# A minibinder against a glucose-family IIA protein

The target was a glucose-family IIA protein from Eubacteriales, a component of the bacterial phosphotransferase system (PTS) for sugar uptake.

Target sequence: MFGFGKKKEIKAKEFNAVISGKSIDLSEVKDDMFSSRALGKGMAVIPTSDEIVSPCDGKVVMVAETKHAIAIENDEGIQVLIHIGLDTVNLNGKGFEVFCKAGDEVKNGKVIAKVDRDFLRKENISDVTMMVVVEPNGRNIIECNNKQDVQAGSSVLIKYE

Starting binder, 77 residues: MTEKERRQAAVDGVAELWIYYATNYQKPEYKGYVANELYDNGYITKEERDGIKAASPMDAGRAIVAAFNEFHRLANL

Predicted starting complex, target first:
Amino acid sequence: MFGFGKKKEIKAKEFNAVISGKSIDLSEVKDDMFSSRALGKGMAVIPTSDEIVSPCDGKVVMVAETKHAIAIENDEGIQVLIHIGLDTVNLNGKGFEVFCKAGDEVKNGKVIAKVDRDFLRKENISDVTMMVVVEPNGRNIIECNNKQDVQAGSSVLIKYE
Amino acid sequence: MTEKERRQAAVDGVAELWIYYATNYQKPEYKGYVANELYDNGYITKEERDGIKAASPMDAGRAIVAAFNEFHRLANL
Repeated sequence: MFGFGKKKEIKAKEFNAVISGKSIDLSEVKDDMFSSRALGKGMAVIPTSDEIVSPCDGKVVMVAETKHAIAIENDEGIQVLIHIGLDTVNLNGKGFEVFCKAGDEVKNGKVIAKVDRDFLRKENISDVTMMVVVEPNGRNIIECNNKQDVQAGSSVLIKYE
Repeated sequence: MTEKERRQAAVDGVAELWIYYATNYQKPEYKGYVANELYDNGYITKEERDGIKAASPMDAGRAIVAAFNEFHRLANL
């Protein structure tokens, strides 16, 4: 569609859910580093799906060697850490597939990883998935849509101003 | 390299170490590694490094974030 007079788009200042499920406040995460917000403001999801998506348009800045975490920076220098499960660094990559690498450009909703939640369940490991703003770049971070059914890539969990 | 570029490079370096810590804090050896790297790069003092190494993972994280925020503040002067 080519359009002279196409409305100028204003980018939403938001980060969406990275996995579908039920959102919960970080204070409910059973890990003091997340629940205290020592790692930053954010939101968590008790997942109903295995697919992890990018919460924004941006660039992948880091993929953990053990594949349990991915950091993404948007075009305003705000960085979020996606941490899949609790204590999952100790799985040494088992149960994770990652489809991106540092330096990759990503669009909101692009599938960037999968977690084998059946494997985590068998290992008695929580699959709760956190998105925390580790670099707010001077912005005020607002946590949204707590205790909601959320859809990966669609439901807003973080706004900033 | 301009002064602004040097300050931004320091912010970027501390941010990398912060994200590395945030990703790996559950393995205790990574606290020491990050503390040493912050000190060796001149981002924190010897006393701050020693404090991070002695602290709980939570208090270590708070100290690392405080260093990061200070470098971020300085980059905006």

The site centred on strands carrying the hydrophobic target residues V61, M62, A71, L81 and V134, together with polar Q79 and E135. M33, F34 and L39 formed a further nonpolar patch, while loops supplied A64, H68 and the acidic D31 and D87. All structures and binding effects here are model predictions, and experiments might show otherwise.

In the starting binder, the first baseline, helix 1 set W18 against target L39, I19 against V134, and T23 against M62 and A64. The following loop contributed Y25, Q26 and K27, and helix 4 added M58 and F68. Each mutant was built on the baseline, meaning the best design so far, and compared with it.

## The binder's loop and its flanking helices

Versus the baseline, the Y25S/Q26R/F68H mutant was predicted to be much the weaker binder. Binder Y25 had hydrogen-bonded to target D31 and rested on M33, F34 and L39, while Q26 had met D87 and V89, and F68 had met E135. The mutant could not be placed reliably, so its contacts were unknown. Serine cannot cover the surface that a ring does, but any of the replacements could have contributed.

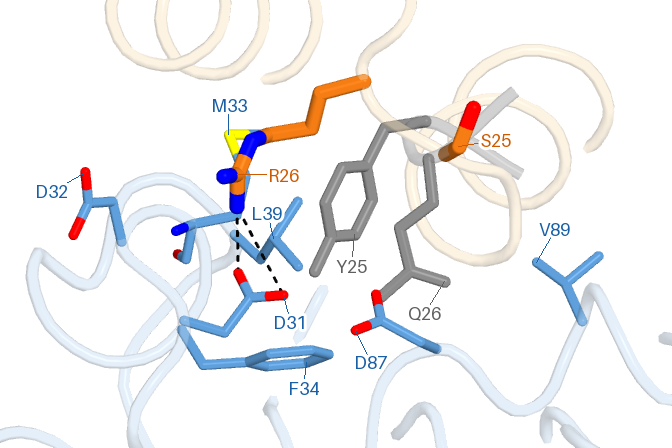
Q26R and Y25S near target D31, M33, F34, D87 and V89, with old side chains gray, new ones orange and target residues blue. The close-ups each come from a single predicted structure, whose polar contacts are dashed; the text counts only contacts that most of the models share.

A22Y, K27A and M58W together made for a far worse predicted binder, again with no dependable binding position. Binder A22 had only grazed target L39, L81 and H83, and M58 had lain against D32, M33 and S36, so large rings may have crowded these spots. K27A also removed the side chain that had hydrogen-bonded to target N92.

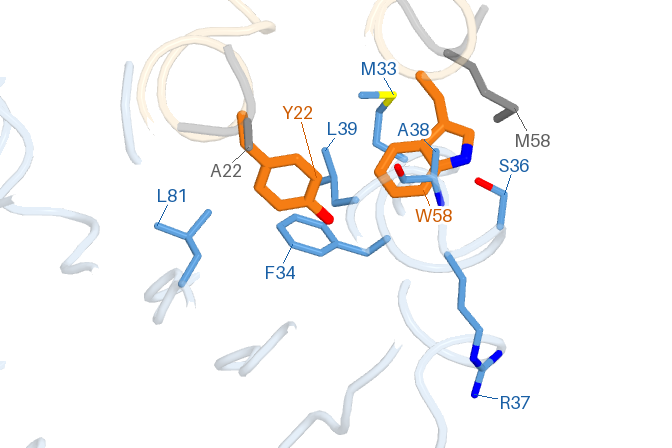
M58W and A22Y laid onto the earlier design's pose, near target M33, S36, L39 and L81.

Following V11Y and W18F, computed binding was essentially unaltered, and neither replacement was kept. Binder V11 had made no steady contact, whereas Y11 reached target V61 and hydrogen-bonded to Q79. F18 lay against target V134, but lacked the tryptophan's hydrogen bond to that residue's backbone and its contact with L39. Gains and losses may have cancelled.

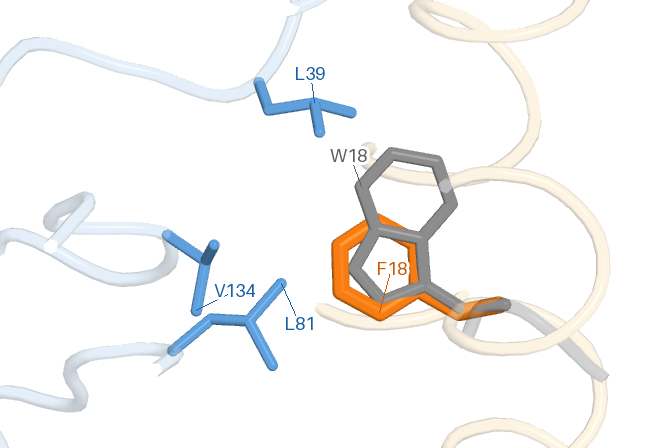
W18F beside target L39, L81 and V134, with the old binder laid onto the new pose.

The Y21R/F68I form was predicted to perform far worse than the baseline. Binder Y21 had just brushed target M33, and F68 had leaned on E135. No trustworthy complex emerged to explain the loss, although both replacements removed aromatic rings, which can support a binder's own fold as well as its interface.

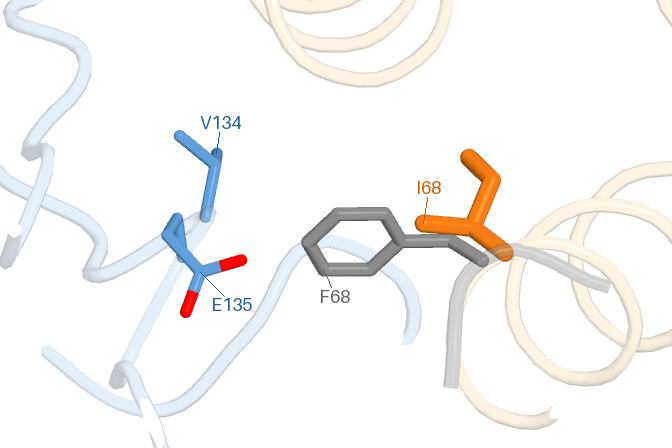
F68I laid onto the earlier design's pose, beside target V134 and E135.

I19A, Y21H and A22I were expected to make the binder greatly inferior to the baseline. Its position on the target was uncertain. Alanine may have been too short to preserve binder I19's contact with target V134, and a branched side chain at position 22 may have fitted poorly beside target L39 and L81. Neither effect could be separated from that of Y21H.

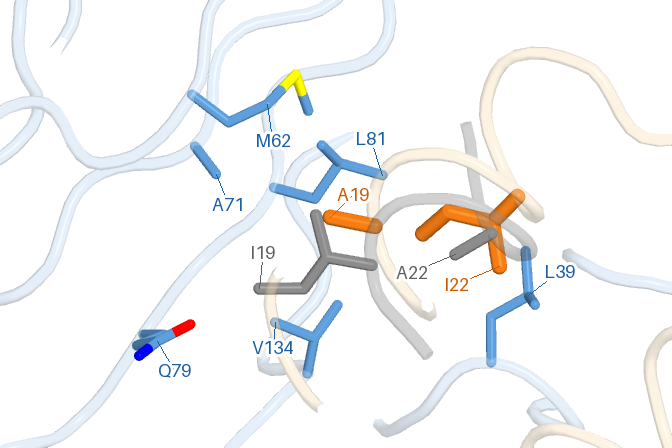
A22I and I19A with target L39, M62, L81 and V134.

The next replacements were W18M, Y25M and H72M, and the modelled hold on the target was far looser. No reliable arrangement was found. Flexible methionine could not be expected to reproduce the hydrogen bonds from binder W18 to the target V134 backbone or from Y25 to D31. Binder H72 had made only glancing contact with E135 and N137.

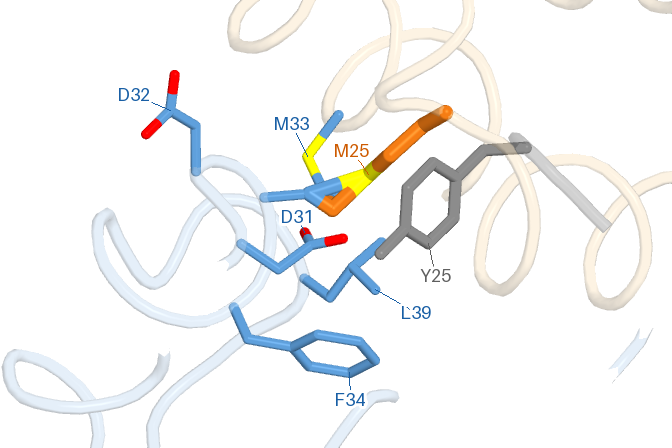
Y25M with target D31, M33, F34 and L39.

## Helix 1 and the target's strands

Versus the baseline, the W18F/I19Y mutant was predicted to be much the stronger binder, and it became the new baseline. Where binder I19 had touched only target V134, Y19 spread across V61, M62, A71, L81 and V134 and hydrogen-bonded to Q79. F18 lay against L39 and V134, and binder R62 gained contacts with target S36 and A38.

Tyrosine plausibly suited this surface because its ring covered nonpolar side chains while its hydroxyl could reach a polar neighbour. W18F had brought no net gain alongside V11Y, which pointed towards Y19, but the smaller F18 may have helped make room for it.

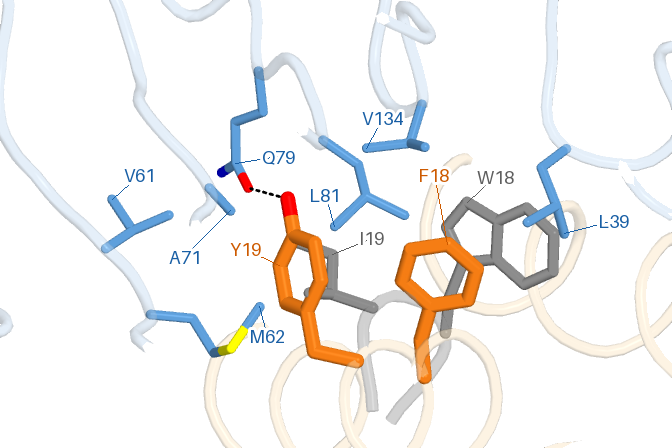
I19Y and W18F with target L39, V61, M62, Q79, L81 and V134.

T23L with Y25R made for a far worse predicted binder. Binder L23 touched target M62, A64 and H68, but the backbone hydrogen bond from position 23 to H68 disappeared. R25 formed a salt bridge with target D31 and stayed on M33 while losing F34. The new charge pair apparently did not make up for what was lost.

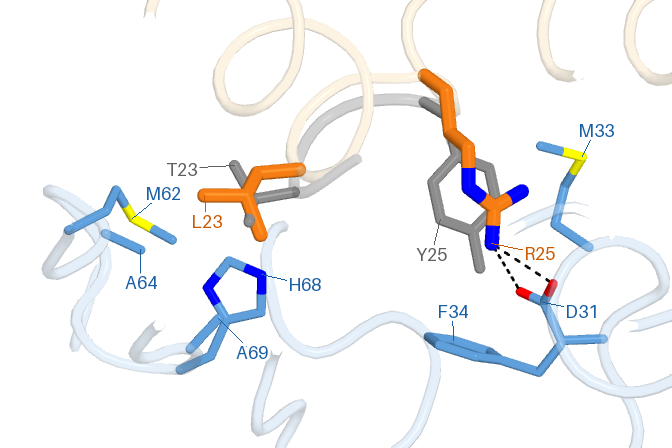
T23L and Y25R with target D31, M33, F34, M62, A64 and H68.

Following T23Y and Y25L, computed binding was sharply reduced. Binder Y23 kept the backbone hydrogen bond to target H68 and lay against M62, A64 and H68. L25 covered target M33, F34 and L39 but no longer engaged D31. One possible reading was that position 25 needed more than a merely hydrophobic side chain.

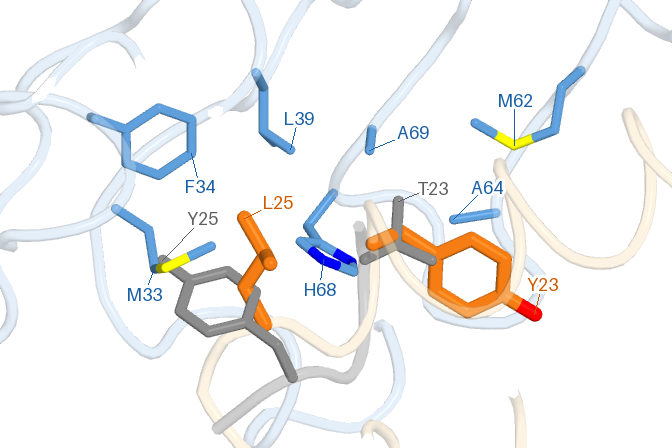
T23Y and Y25L with target M33, F34, L39, M62, A64 and H68.

The V11Y/T23Y/M58V form was predicted to perform better than the baseline, and all three replacements were carried forward. Binder Y11 added a hydrogen bond to target Q79. Y23 reached M62, A64 and H68, where threonine had rested on A64 and A69, and it preserved the backbone hydrogen bond. The shorter V58 kept target D32 but lost S36. No single replacement could take the credit, although the presence of Y23 here suggested that Y25L had been the liability in the previous mutant.

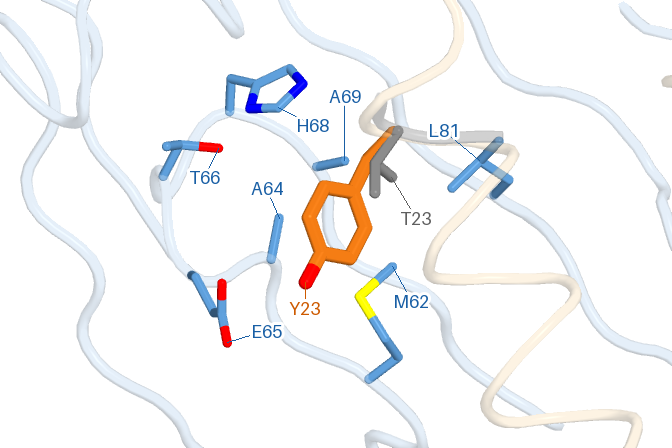
T23Y with target M62, A64, H68 and A69.

## The acidic edges of the site

Y19H, N24E and Y25S were expected to leave the binder far inferior to this baseline. Binder H19 retained only target M62 from the tyrosine's broad footprint, and S25 made no lasting contact. E24, like the asparagine before it, merely skimmed V89. Binder Q26 and K27 also slipped off target V89, suggesting that the loop had loosened along with the centre of the interface.

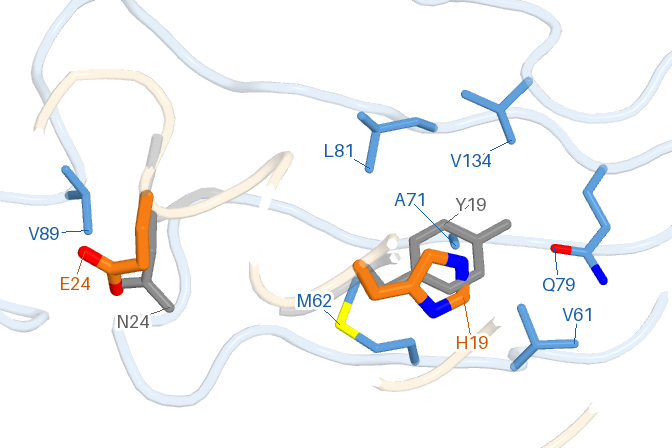
Y19H and N24E with target M62, Q79, L81, V89 and V134.

With Y11I, V65M and F68Y, the modelled hold was much looser. Binder I11 lost the hydrogen bond to target Q79. M65 added V134 to its contact with L39, while Y68 hydrogen-bonded to E135 but left V134. Nearby, binder N69 lost its hydrogen bonds to the V134 backbone and to E135, so the new contacts may have come at the expense of better ones.

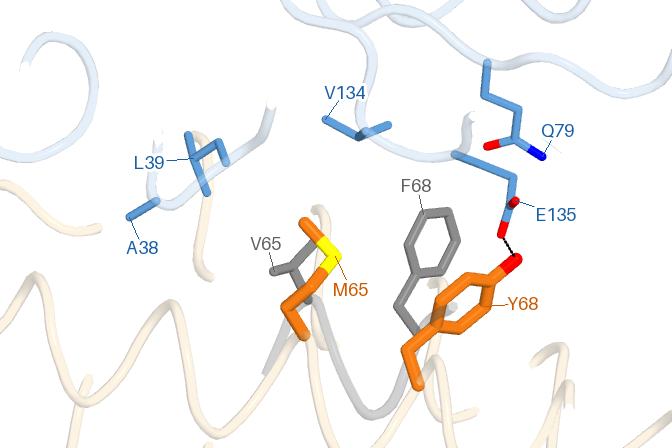
V65M and F68Y with target L39, Q79, V134 and E135.

Versus the baseline, the Y25F/Q26K mutant was predicted to be about as good a binder, and it was not carried forward. Binder F25 still lay on target D31, M33 and F34, without the hydrogen bond to D31. K26 replaced glutamine's hydrogen bonds to D31 and D87 with salt bridges and lost V89. The ring at position 25 therefore seemed more important than its hydroxyl, although the lysine could have masked a cost.

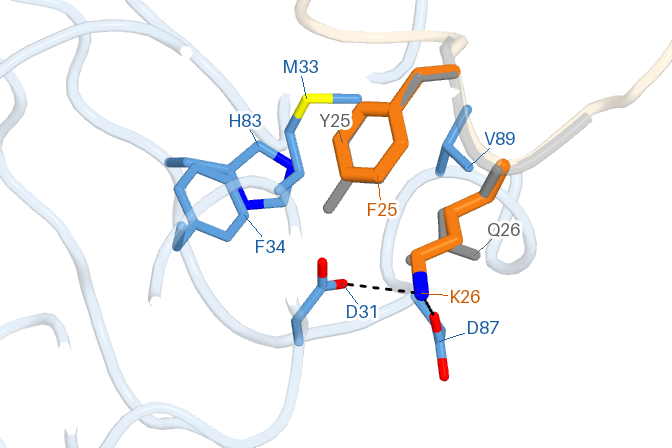
Y25F and Q26K with target D31, M33, F34, D87 and V89.

## The faces of helices 1 and 4

Y19K, Y23R and K27G made for a much worse predicted binder, which could not be positioned with confidence. Binder Y19 and Y23 had covered largely nonpolar surface around target M62, where burying charged side chains would probably be costly. Glycine also removed the side chain that had touched target V89.

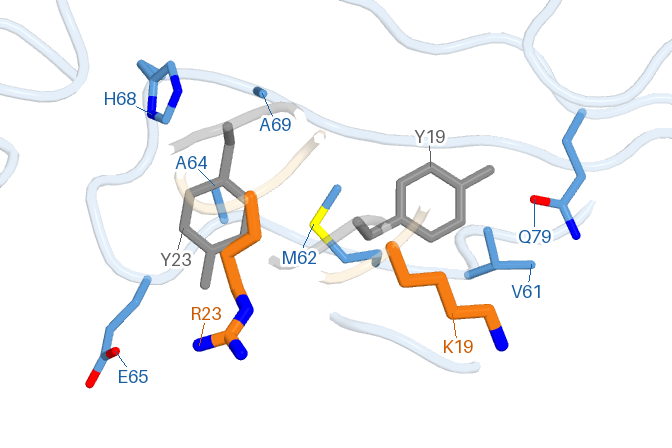
Y23R and Y19K with target V61, M62, A64, H68 and Q79.

Following R62H and F68I, computed binding was greatly reduced. Binder H62 met target A38 just as arginine had, but I68 lost the ring's contacts with V134 and E135. The hydrogen bond from binder Y11 to target Q79 also vanished. The contacts implicated position 68 more than 62, though F68I was never tested alone.

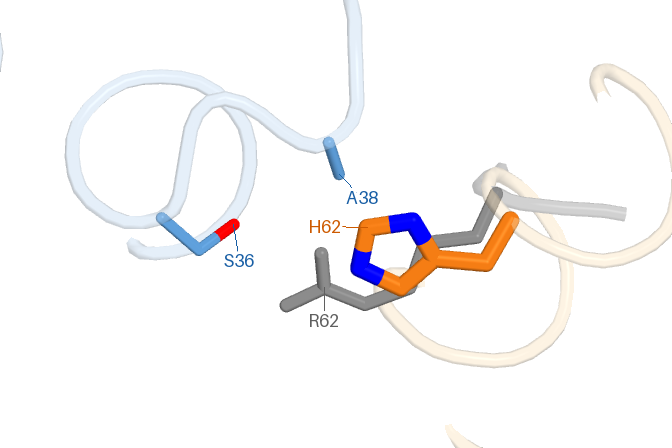
R62H beside target S36 and A38.

The Y23A/G61Q/F68W form was predicted to perform far worse than the baseline. Binder A23 kept the backbone hydrogen bond to target H68 but gave up the packing against M62, A64 and H68. Q61 settled against M33 and L39, which glycine had scarcely reached, and W68 extended to Q79. Binder Y21 and V65 meanwhile lost M33 and L39 respectively, so the glutamine may simply have displaced existing contacts.

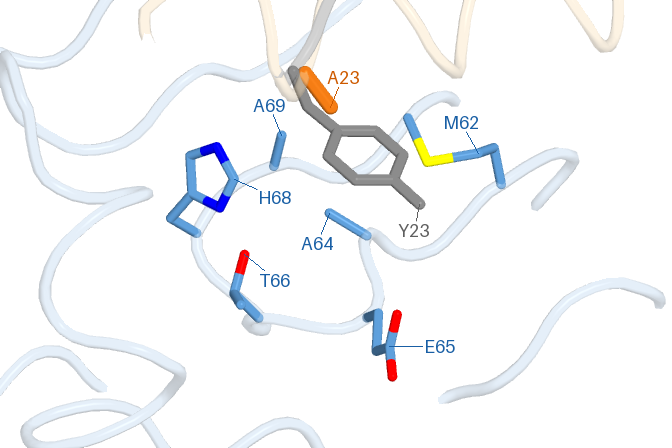
Y23A with target M62, A64, H68 and A69.

Y23T, F68W and H72K were expected to make the binder inferior to the baseline. Binder T23 returned to target A64 and A69, keeping its backbone hydrogen bond but not the ring's packing on M62 and H68. K72 formed a salt bridge with E135 and lost N137. W68 again reached target Q79, while binder Y11 switched its hydrogen bond from Q79 to E135, perhaps because the larger ring competed for that space.

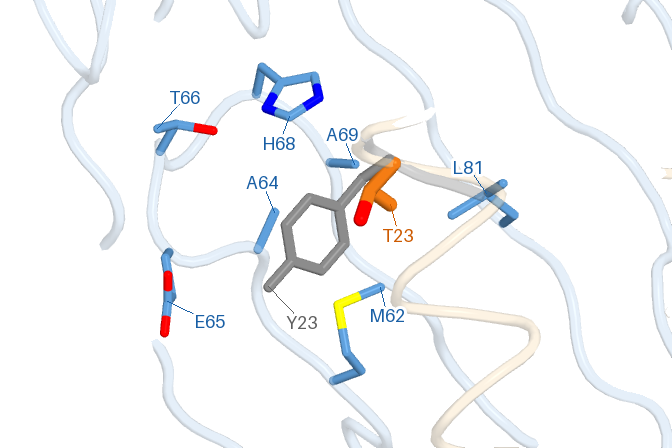
Y23T with target M62, A64, H68 and A69.

## The whole interface

The best design overall carried V11Y, W18F, I19Y, T23Y and M58V, and it was predicted to bind far better than the start.

Final sequence: MTEKERRQAAYDGVAELFYYYAYNYQKPEYKGYVANELYDNGYITKEERDGIKAASPVDAGRAIVAAFNEFHRLANL

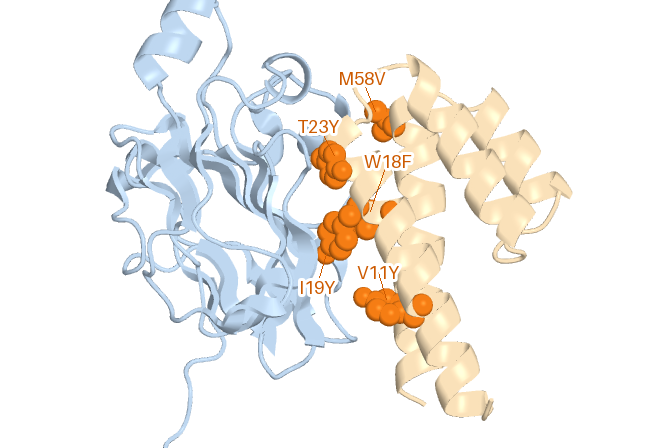
The final complex, with the target pale blue, the binder pale orange and side chains that differ from the start as orange spheres.

The predictions favoured an aromatic face on binder helix 1. At its centre, Y19 covered the target's hydrophobic strands and hydrogen-bonded to Q79, accompanied by F18 on V134 and Y11 on Q79. At binder position 23, they favoured tyrosine over target M62, A64 and H68, with the backbone hydrogen bond intact.

In the binder's loop, they favoured tyrosine or phenylalanine at position 25 against target D31, M33 and F34, next to glutamine or lysine at 26 facing the aspartates. On helix 4, they favoured F68 against target V134 and E135, with N69 free to hydrogen-bond there.

The choices to avoid, judging from mutants that always combined replacements, were small or charged residues at binder positions 19 and 23, non-aromatic ones at 25, added bulk at 22 or 61, and departures from phenylalanine at 68. New salt bridges at the rim did not rescue predicted binding when an interface ring was lost.